A phenylalanine on a helix of the target, an iron-sulfur cluster assembly accessory protein from Hyphomicrobiales, offers its aromatic ring to a nanobody. Around it lie strands with both nonpolar and acidic side chains, and a largely polar loop.

Target sequence: MNFTITPAAEKFVRLMLRADGGATSGFRLAVTPGGCSGLSADIAVLPAPSAGDAIVERNGVRFFLPAESRLLLDGVTIDFADTPAQTGLVFRDPKARSCSSHG

Starting nanobody: DVQLVESGGGLVQPGGSLRLSCAASGFTFRTSFMGWFRQAPGKEREFIGAINVVKGRIYYADSEQGRFTISRDNSKNTLYLQMNSLRPEDTAVYYCAKNKRSPFLPLDEENYGYWGQGTLVTVSS

Predicted structure:
Amino acid sequence: MNFTITPAAEKFVRLMLRADGGATSGFRLAVTPGGCSGLSADIAVLPAPSAGDAIVERNGVRFFLPAESRLLLDGVTIDFADTPAQTGLVFRDPKARSCSSHG
Amino acid sequence: DVQLVESGGGLVQPGGSLRLSCAASGFTFRTSFMGWFRQAPGKEREFIGAINVVKGRIYYADSEQGRFTISRDNSKNTLYLQMNSLRPEDTAVYYCAKNKRSPFLPLDEENYGYWGQGTLVTVSS
């Protein structure tokens, strides 16, 4: 799987890891498809990966990724948004199909 | 595990004020997105407002602006709801809730994965 993380998203993930984690902790992303709403994820800081997770490092950040998440994140940029409509980690997927959402 | 405990509810006269508290444990409060909801008898649960605790940005339901104020105390891991000018229609069980998903969509109840047991507010003469 090949994903990127923006500086803003990395900062948030590092904040969570520092606040909630220990030496072996990682940031778990359980990504689900959202159709026209786009990707979303359950997020957590865990002391160890769950069964079936891969440990993936990006920019020195340890991620725990279930198999489905590894498939869904391929080609995705993880960014951070702070708008009235949504906030937190967002998943920008260039492969996402348009559902005729016009402006 | 994540625990949210609301307190501060009670009986209050119309025109009065109450401050509700939501004590949080089992997670780091300052990295959370949290909300307040209420449910009056026989009605669906209603969104009051939410806070991005990371950045301090507060969102209110369009219908609740002006009388209710959300605040927090990071040192006490506590979220507050200050309710002023209370009316009998404000009688409800009040809940705090914490996000589970990202992106966080404040109005979407499915975004909230953890809920308190609630605290009853009764506004009556």

Every structure and outcome here is a computed prediction, untested by experiment. Numbering runs sequentially along each chain and follows no antibody scheme. Swaps are always in the nanobody, and the residues they touch are always the target's.

At the start, CDR1 and CDR2 meet that ring, the target's Phe12. CDR2 also reaches Asp82 in the target's loop, while CDR3 pairs with the strand from Ser40 to Ile43.

## Variant 1: positions 28, 102 and 105

Problem: In CDR1, Thr28 touches the target's Ala19 and Asp20. In CDR3, Ser102 bonds to the backbones of Ala41 and Leu89 and touches Ile43, while Leu105 rests on Gln86. What follows from serine in place of Thr28, valine in place of Ser102 and arginine in place of Leu105?

Solution: The modelled interface improves, making this the best design so far. Ser28 keeps a hydrogen bond to Asp20, and Arg105 only grazes the target. Val102 loses the bond to Leu89 but nestles among Ala41, Ile43, Leu89 and Phe91. That nonpolar fit may help, though no swap can be credited alone.

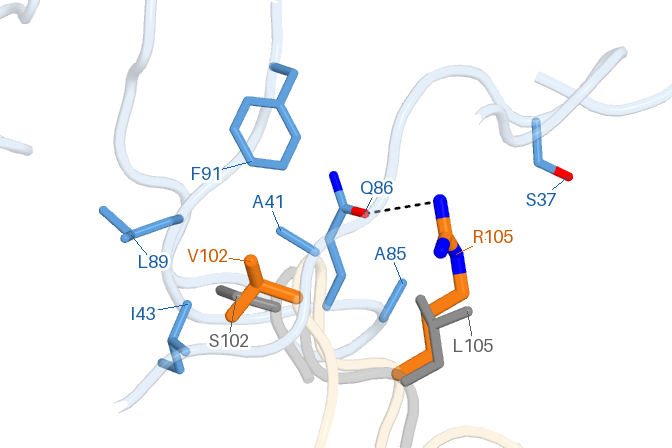
Valine in place of Ser102 and arginine in place of Leu105 (old side chains gray, new orange), with the target's Ile43, Gln86, Leu89 and Phe91 in blue. These views use one predicted model apiece and draw its polar contacts as dashes; the description keeps to bonds found in a majority of the models.

## Variant 2: position 100

Problem: Lys100 in CDR3 forms a salt bridge with the target's Asp42 and a backbone hydrogen bond with Ile43. How does methionine in place of Lys100 fare?

Solution: Predicted affinity decreases, and the swap is dropped. Both interactions disappear, suggesting that the charge helps hold CDR3 against the strand.

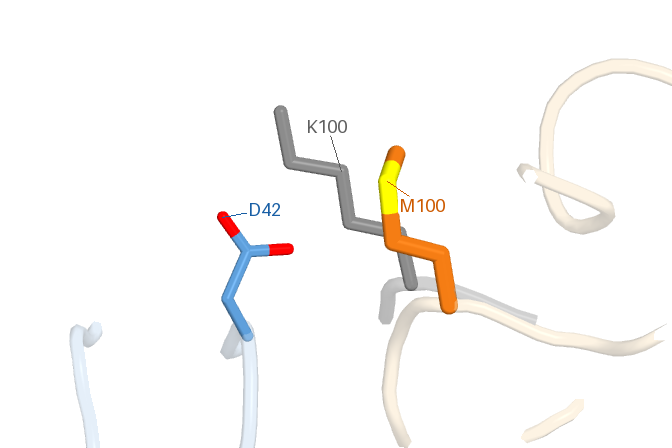
Methionine in place of Lys100, beside the target's Asp42.

## Variant 3: position 33

Problem: Phe33 in CDR1 lies against the target's Phe12, Thr87 and Gly88. What does valine in place of Phe33 do?

Solution: The modelled interface fares about the same, and Phe33 stays. Val33 makes no lasting contact, so the ring seems dispensable in this setting.

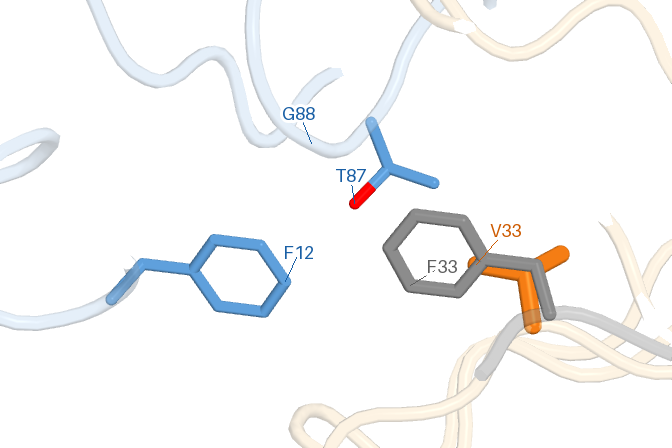
Valine in place of Phe33, with the target's Phe12, Thr87 and Gly88.

## Variant 4: position 103

Problem: Pro103 in CDR3 touches the target's strand residues Ser40 and Val90. What about phenylalanine in place of Pro103?

Solution: This swap is predicted to diminish binding greatly, so proline stays. The nanobody cannot be placed reliably, leaving no contacts to interpret. Bulk or lost backbone rigidity could be responsible.

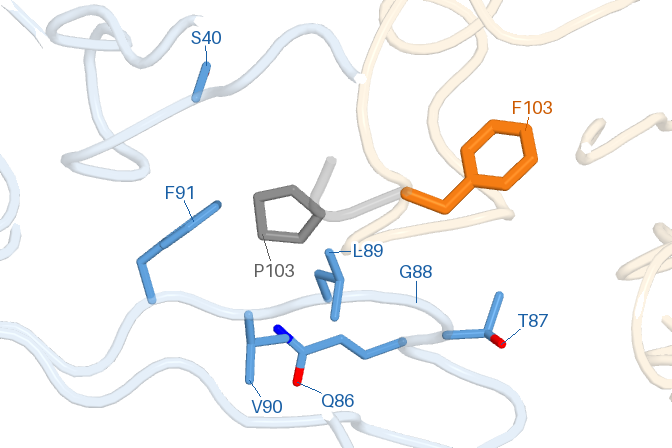
Phenylalanine in place of Pro103, near the target's Ser40, Gln86 and Val90.

## Variant 5: position 33

Problem: Methionine is nonpolar and flexible. What comes of methionine in place of Phe33, against the target's Phe12, Thr87 and Gly88?

Solution: Predicted affinity holds roughly steady, and Phe33 is retained. Met33 touches only Phe12, another sign that this design depends little on the ring.

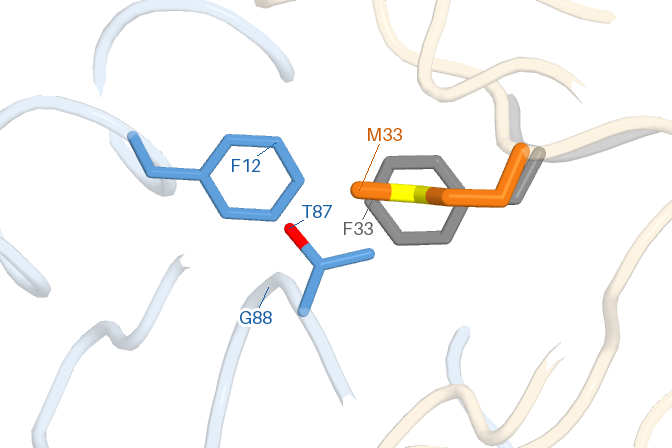
Methionine in place of Phe33, with the target's Phe12, Thr87 and Gly88.

## Variant 6: position 102

Problem: Val102 sits among the target's Ala41, Ile43, Leu89 and Phe91. What happens with arginine in place of Val102?

Solution: The modelled interface deteriorates sharply, and valine remains. No dependable arrangement emerges, probably because a long, charged side chain is costly to bury in a nonpolar pocket.

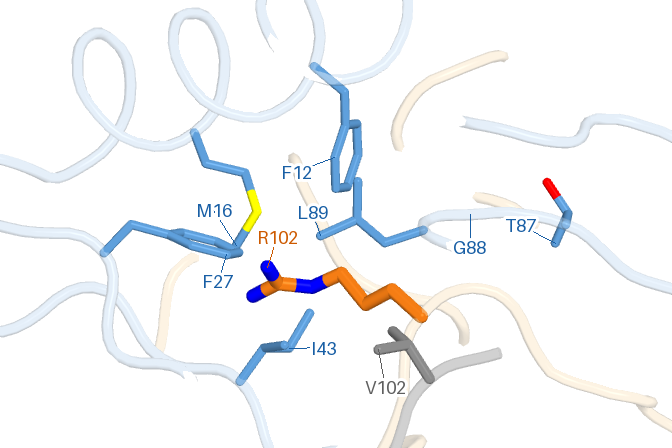
Arginine in place of Val102, overlaid on the earlier design's pose near the target's Phe12, Ile43 and Leu89.

## Variant 7: position 103

Problem: Valine is close to proline in size. How does valine in place of Pro103 do against the target's Ser40 and Val90?

Solution: Predicted affinity decreases steeply, and the swap is discarded. The nanobody's position is again uncertain. Bulk alone cannot explain this, so proline's ring may be holding CDR3 in shape.

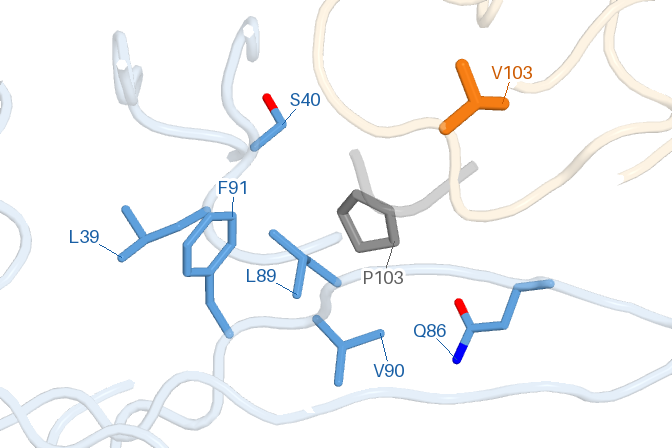
Valine in place of Pro103, overlaid on the earlier design's pose near the target's Ser40 and Val90.

## Variant 8: position 57

Problem: Arg57 in CDR2 makes a salt bridge with the target's Asp82. What is the effect of serine in place of Arg57?

Solution: Predicted binding hardly moves, and Arg57 stays. Ser57 hydrogen-bonds to Asp82, so a neutral polar partner appears sufficient.

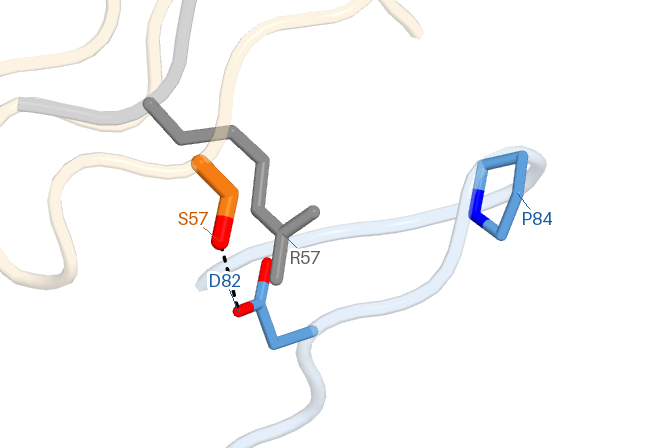
Serine in place of Arg57, with the target's Asp82 and Pro84.

## Variant 9: position 57

Problem: What if the target's Asp82 instead meets lysine in place of Arg57?

Solution: There is little change in predicted affinity, so arginine is kept. Lys57 preserves the salt bridge, and the position seems to accept several ways of meeting Asp82.

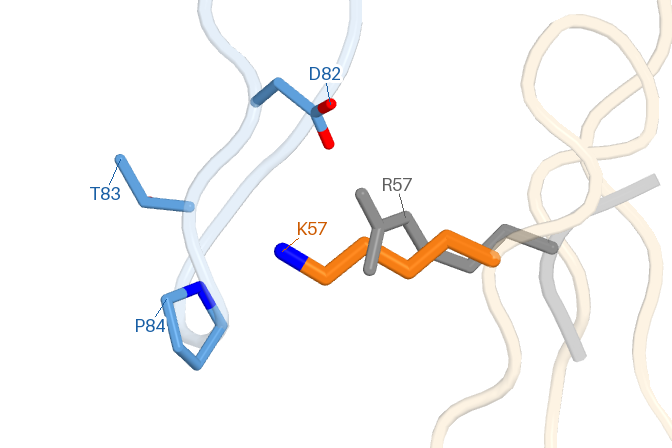
Lysine in place of Arg57, with the target's Asp82, Thr83 and Pro84.

## Variant 10: positions 101 to 103

Problem: In CDR3, Arg101 bonds to the target's Thr32 and Ser40 and pairs with Asp42. Val102 occupies the pocket by Ile43, and Pro103 meets Ser40 and Val90. What follows from histidine in place of Arg101, leucine in place of Val102 and glutamate in place of Pro103?

Solution: Together they are predicted to diminish binding severely, and none is kept. The complex has no trustworthy geometry. Losing proline might be enough, but the three effects cannot be separated.

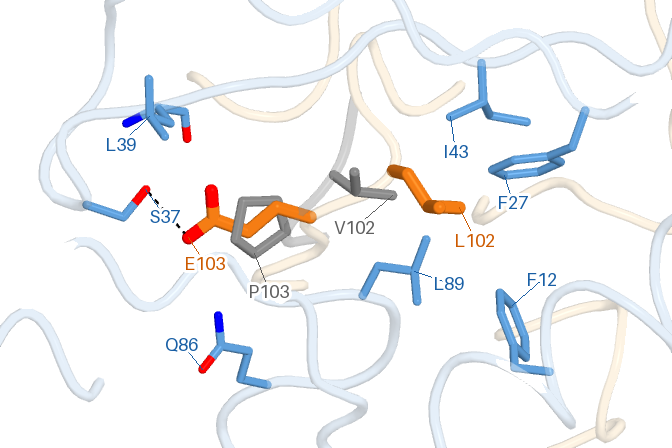
Leucine in place of Val102 and glutamate in place of Pro103, near the target's Ile43, Gln86 and Leu89.

## Variant 11: position 103

Problem: Tyrosine offers a ring and a hydroxyl. What does tyrosine in place of Pro103 do beside the target's Ser40 and Val90?

Solution: The modelled interface deteriorates badly, and Pro103 remains. No clear placement is found. Like phenylalanine and valine, tyrosine lacks the backbone constraint that this position seems to need.

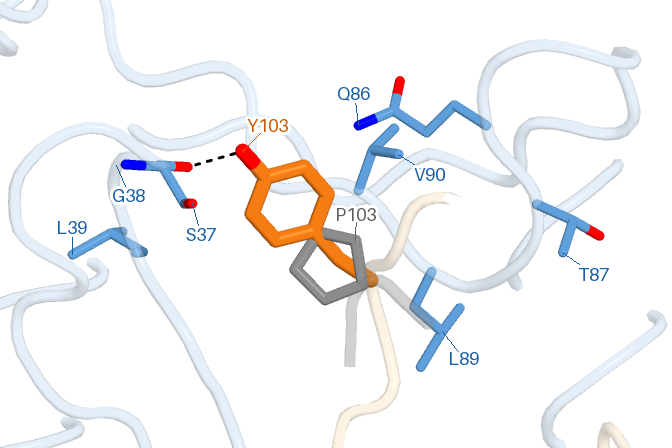
Tyrosine in place of Pro103, near the target's Leu39, Gln86 and Val90.

## Variant 12: position 102

Problem: Besides occupying its pocket, Val102 shares a backbone hydrogen bond with the target's Ala41. How does proline in place of Val102 fare?

Solution: Predicted affinity decreases greatly, so valine stays. The docking is too uncertain to read, but proline has no backbone NH and would plausibly disrupt pairing with the strand.

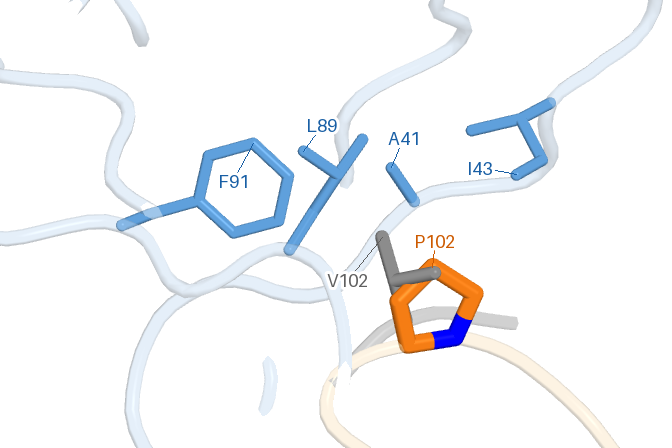
Proline in place of Val102, with the target's Ala41, Ile43, Leu89 and Phe91.

## Variant 13: position 54

Problem: Val54 in CDR2 touches the target's Phe12. What happens with tyrosine in place of Val54?

Solution: The swap is predicted to boost binding greatly and joins the best design so far. Tyr54 reaches Leu15 and Phe80 as well as Phe12, and the neighbouring binder residue Lys55 settles against Asp82. The larger ring probably covers nonpolar surface that valine cannot span.

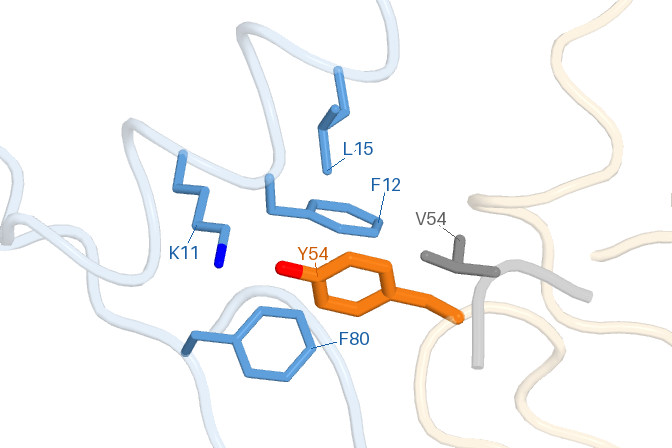
Tyrosine in place of Val54, with the target's Lys11, Phe12, Leu15 and Phe80.

## Variant 14: position 33

Problem: With Tyr54 present, Phe33 still touches the target's Phe12, Thr87 and Gly88. What does valine in place of Phe33 do here?

Solution: The modelled interface deteriorates, and Phe33 is kept. Val33 touches only Thr87, while the binder's Lys100 loses its salt bridge to Asp42 and Phe104 its packing against Thr87. A previously neutral swap now carries a cost, perhaps because the ring helps seat CDR3 once Tyr54 is there.

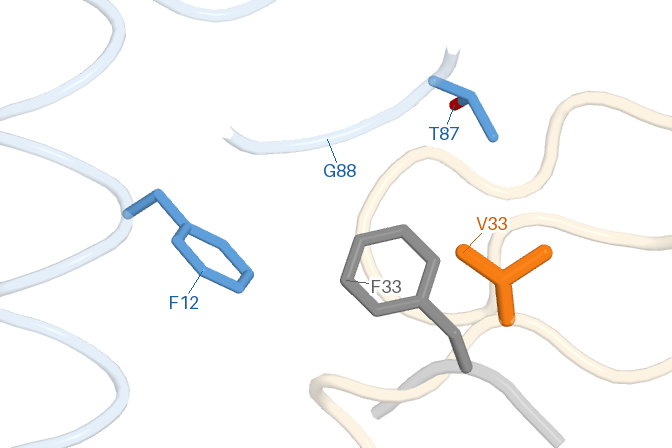
Valine in place of Phe33, beside the target's Phe12, Thr87 and Gly88.

## Variant 15: position 55

Problem: Lys55 in CDR2 lies against the target's Phe80 and Asp82. What about isoleucine in place of Lys55?

Solution: Predicted affinity increases, and the swap is carried forward. Ile55 touches the same residues, so the contacts alone do not explain the gain. Lysine no longer makes its starting salt bridge, and a nonpolar side chain may simply be cheaper to bury.

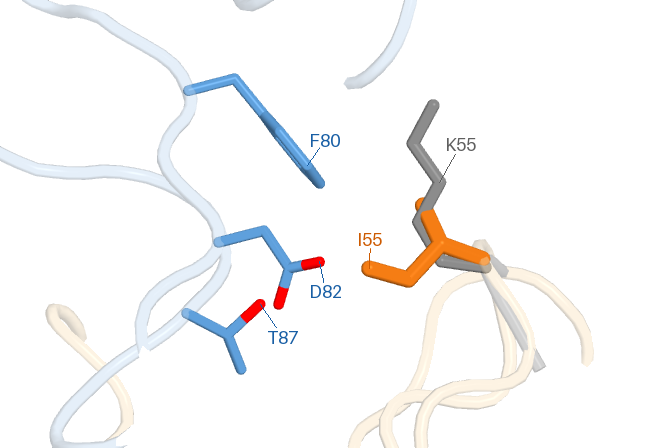
Isoleucine in place of Lys55, with the target's Phe80, Asp82 and Thr87.

## Variant 16: positions 28, 55 and 104

Problem: Ser28 bonds through its backbone to the target's Asp20, and Ile55 touches Phe80 and Asp82. Phe104 in CDR3 rests on Thr87, sharing a backbone hydrogen bond. What follows from histidine in place of Ser28, asparagine in place of Ile55 and glutamine in place of Phe104?

Solution: The modelled interface deteriorates sharply, and all three are dropped. His28 leans on Asp20, but Asn55 and Gln104 scarcely reach the target, and the binder's Phe33 leaves Phe12 and Gly88. Losing two nonpolar side chains is a plausible cause, though no swap is isolated.

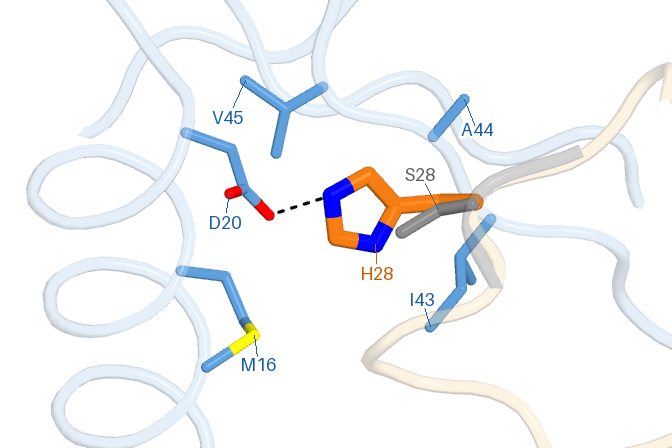
Histidine in place of Ser28 near the target's Met16 and Asp20, with the old binder overlaid on the new pose.

## Variant 17: positions 59, 99 and 102

Problem: Tyr59 in CDR2 bonds to the backbone of the target's Thr83 and touches Pro84 and Thr87. In CDR3, Asn99 grazes Ile43, and Val102 contacts Ile43, Leu89 and Phe91. What comes of leucine in place of Tyr59, aspartate in place of Asn99 and alanine in place of Val102?

Solution: The combination is predicted to boost binding, and all three are kept. Leu59 and Asp99 only brush the target. Ala102 loses Phe91 but retains Ile43, Leu89 and the backbone bond to Ala41. Elsewhere, the binder's Phe33 gains packing against Thr87 and Arg101 against Ser40, while Ser28 loses its bond to Asp20 and Ile55 leaves Phe80. These mixed changes offer no clear explanation.

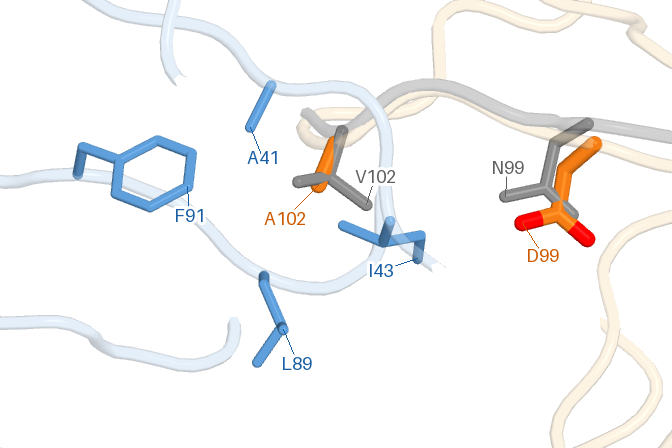
Alanine in place of Val102 and aspartate in place of Asn99, with the target's Ala41, Ile43, Leu89 and Phe91.

## What the target wants

Variant 17 is the best overall, with a confidently modelled interface that improves greatly on the start. It carries Ser28, Tyr54, Ile55, Leu59, Asp99, Ala102 and Arg105.

Final nanobody: DVQLVESGGGLVQPGGSLRLSCAASGFSFRTSFMGWFRQAPGKEREFIGAINVYIGRILYADSEQGRFTISRDNSKNTLYLQMNSLRPEDTAVYYCAKDKRAPFRPLDEENYGYWGQGTLVTVSS

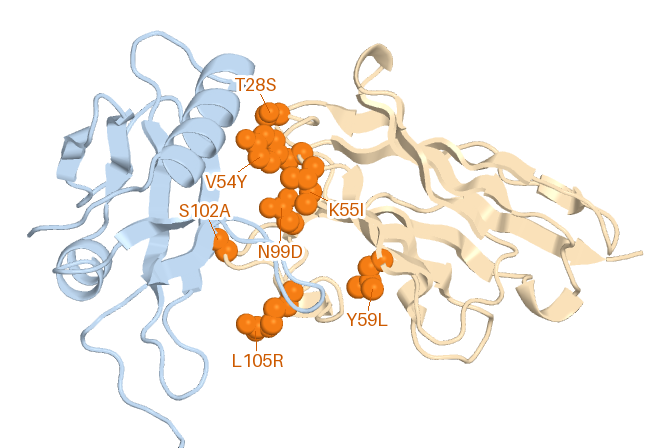
The final complex, with the target pale blue, the binder pale orange and side chains that differ from the start as orange spheres.

The predictions favor a CDR3 whose backbone bonds to the target's Ala41, Ile43 and Thr87. Lys100 and Arg101 supply positive charge near the target's Asp42, though only Arg101 keeps a salt bridge in the final model. Binder position 102 suits a small nonpolar residue, alanine or valine, and 103 strongly favors proline. Phe104 covers the target's Thr87, but is never tested alone.

Around the target's Phe12, Leu15 and Phe80, the predictions favor aromatic cover from Tyr54, supported by Phe33, with isoleucine preferred to lysine at 55. Binder position 57 is more tolerant, meeting the target's Asp82 about equally well with arginine, lysine or serine.

They argue against replacing Pro103, putting arginine or proline at 102, trading Lys100 for methionine, or shrinking Phe33 to valine once Tyr54 is present.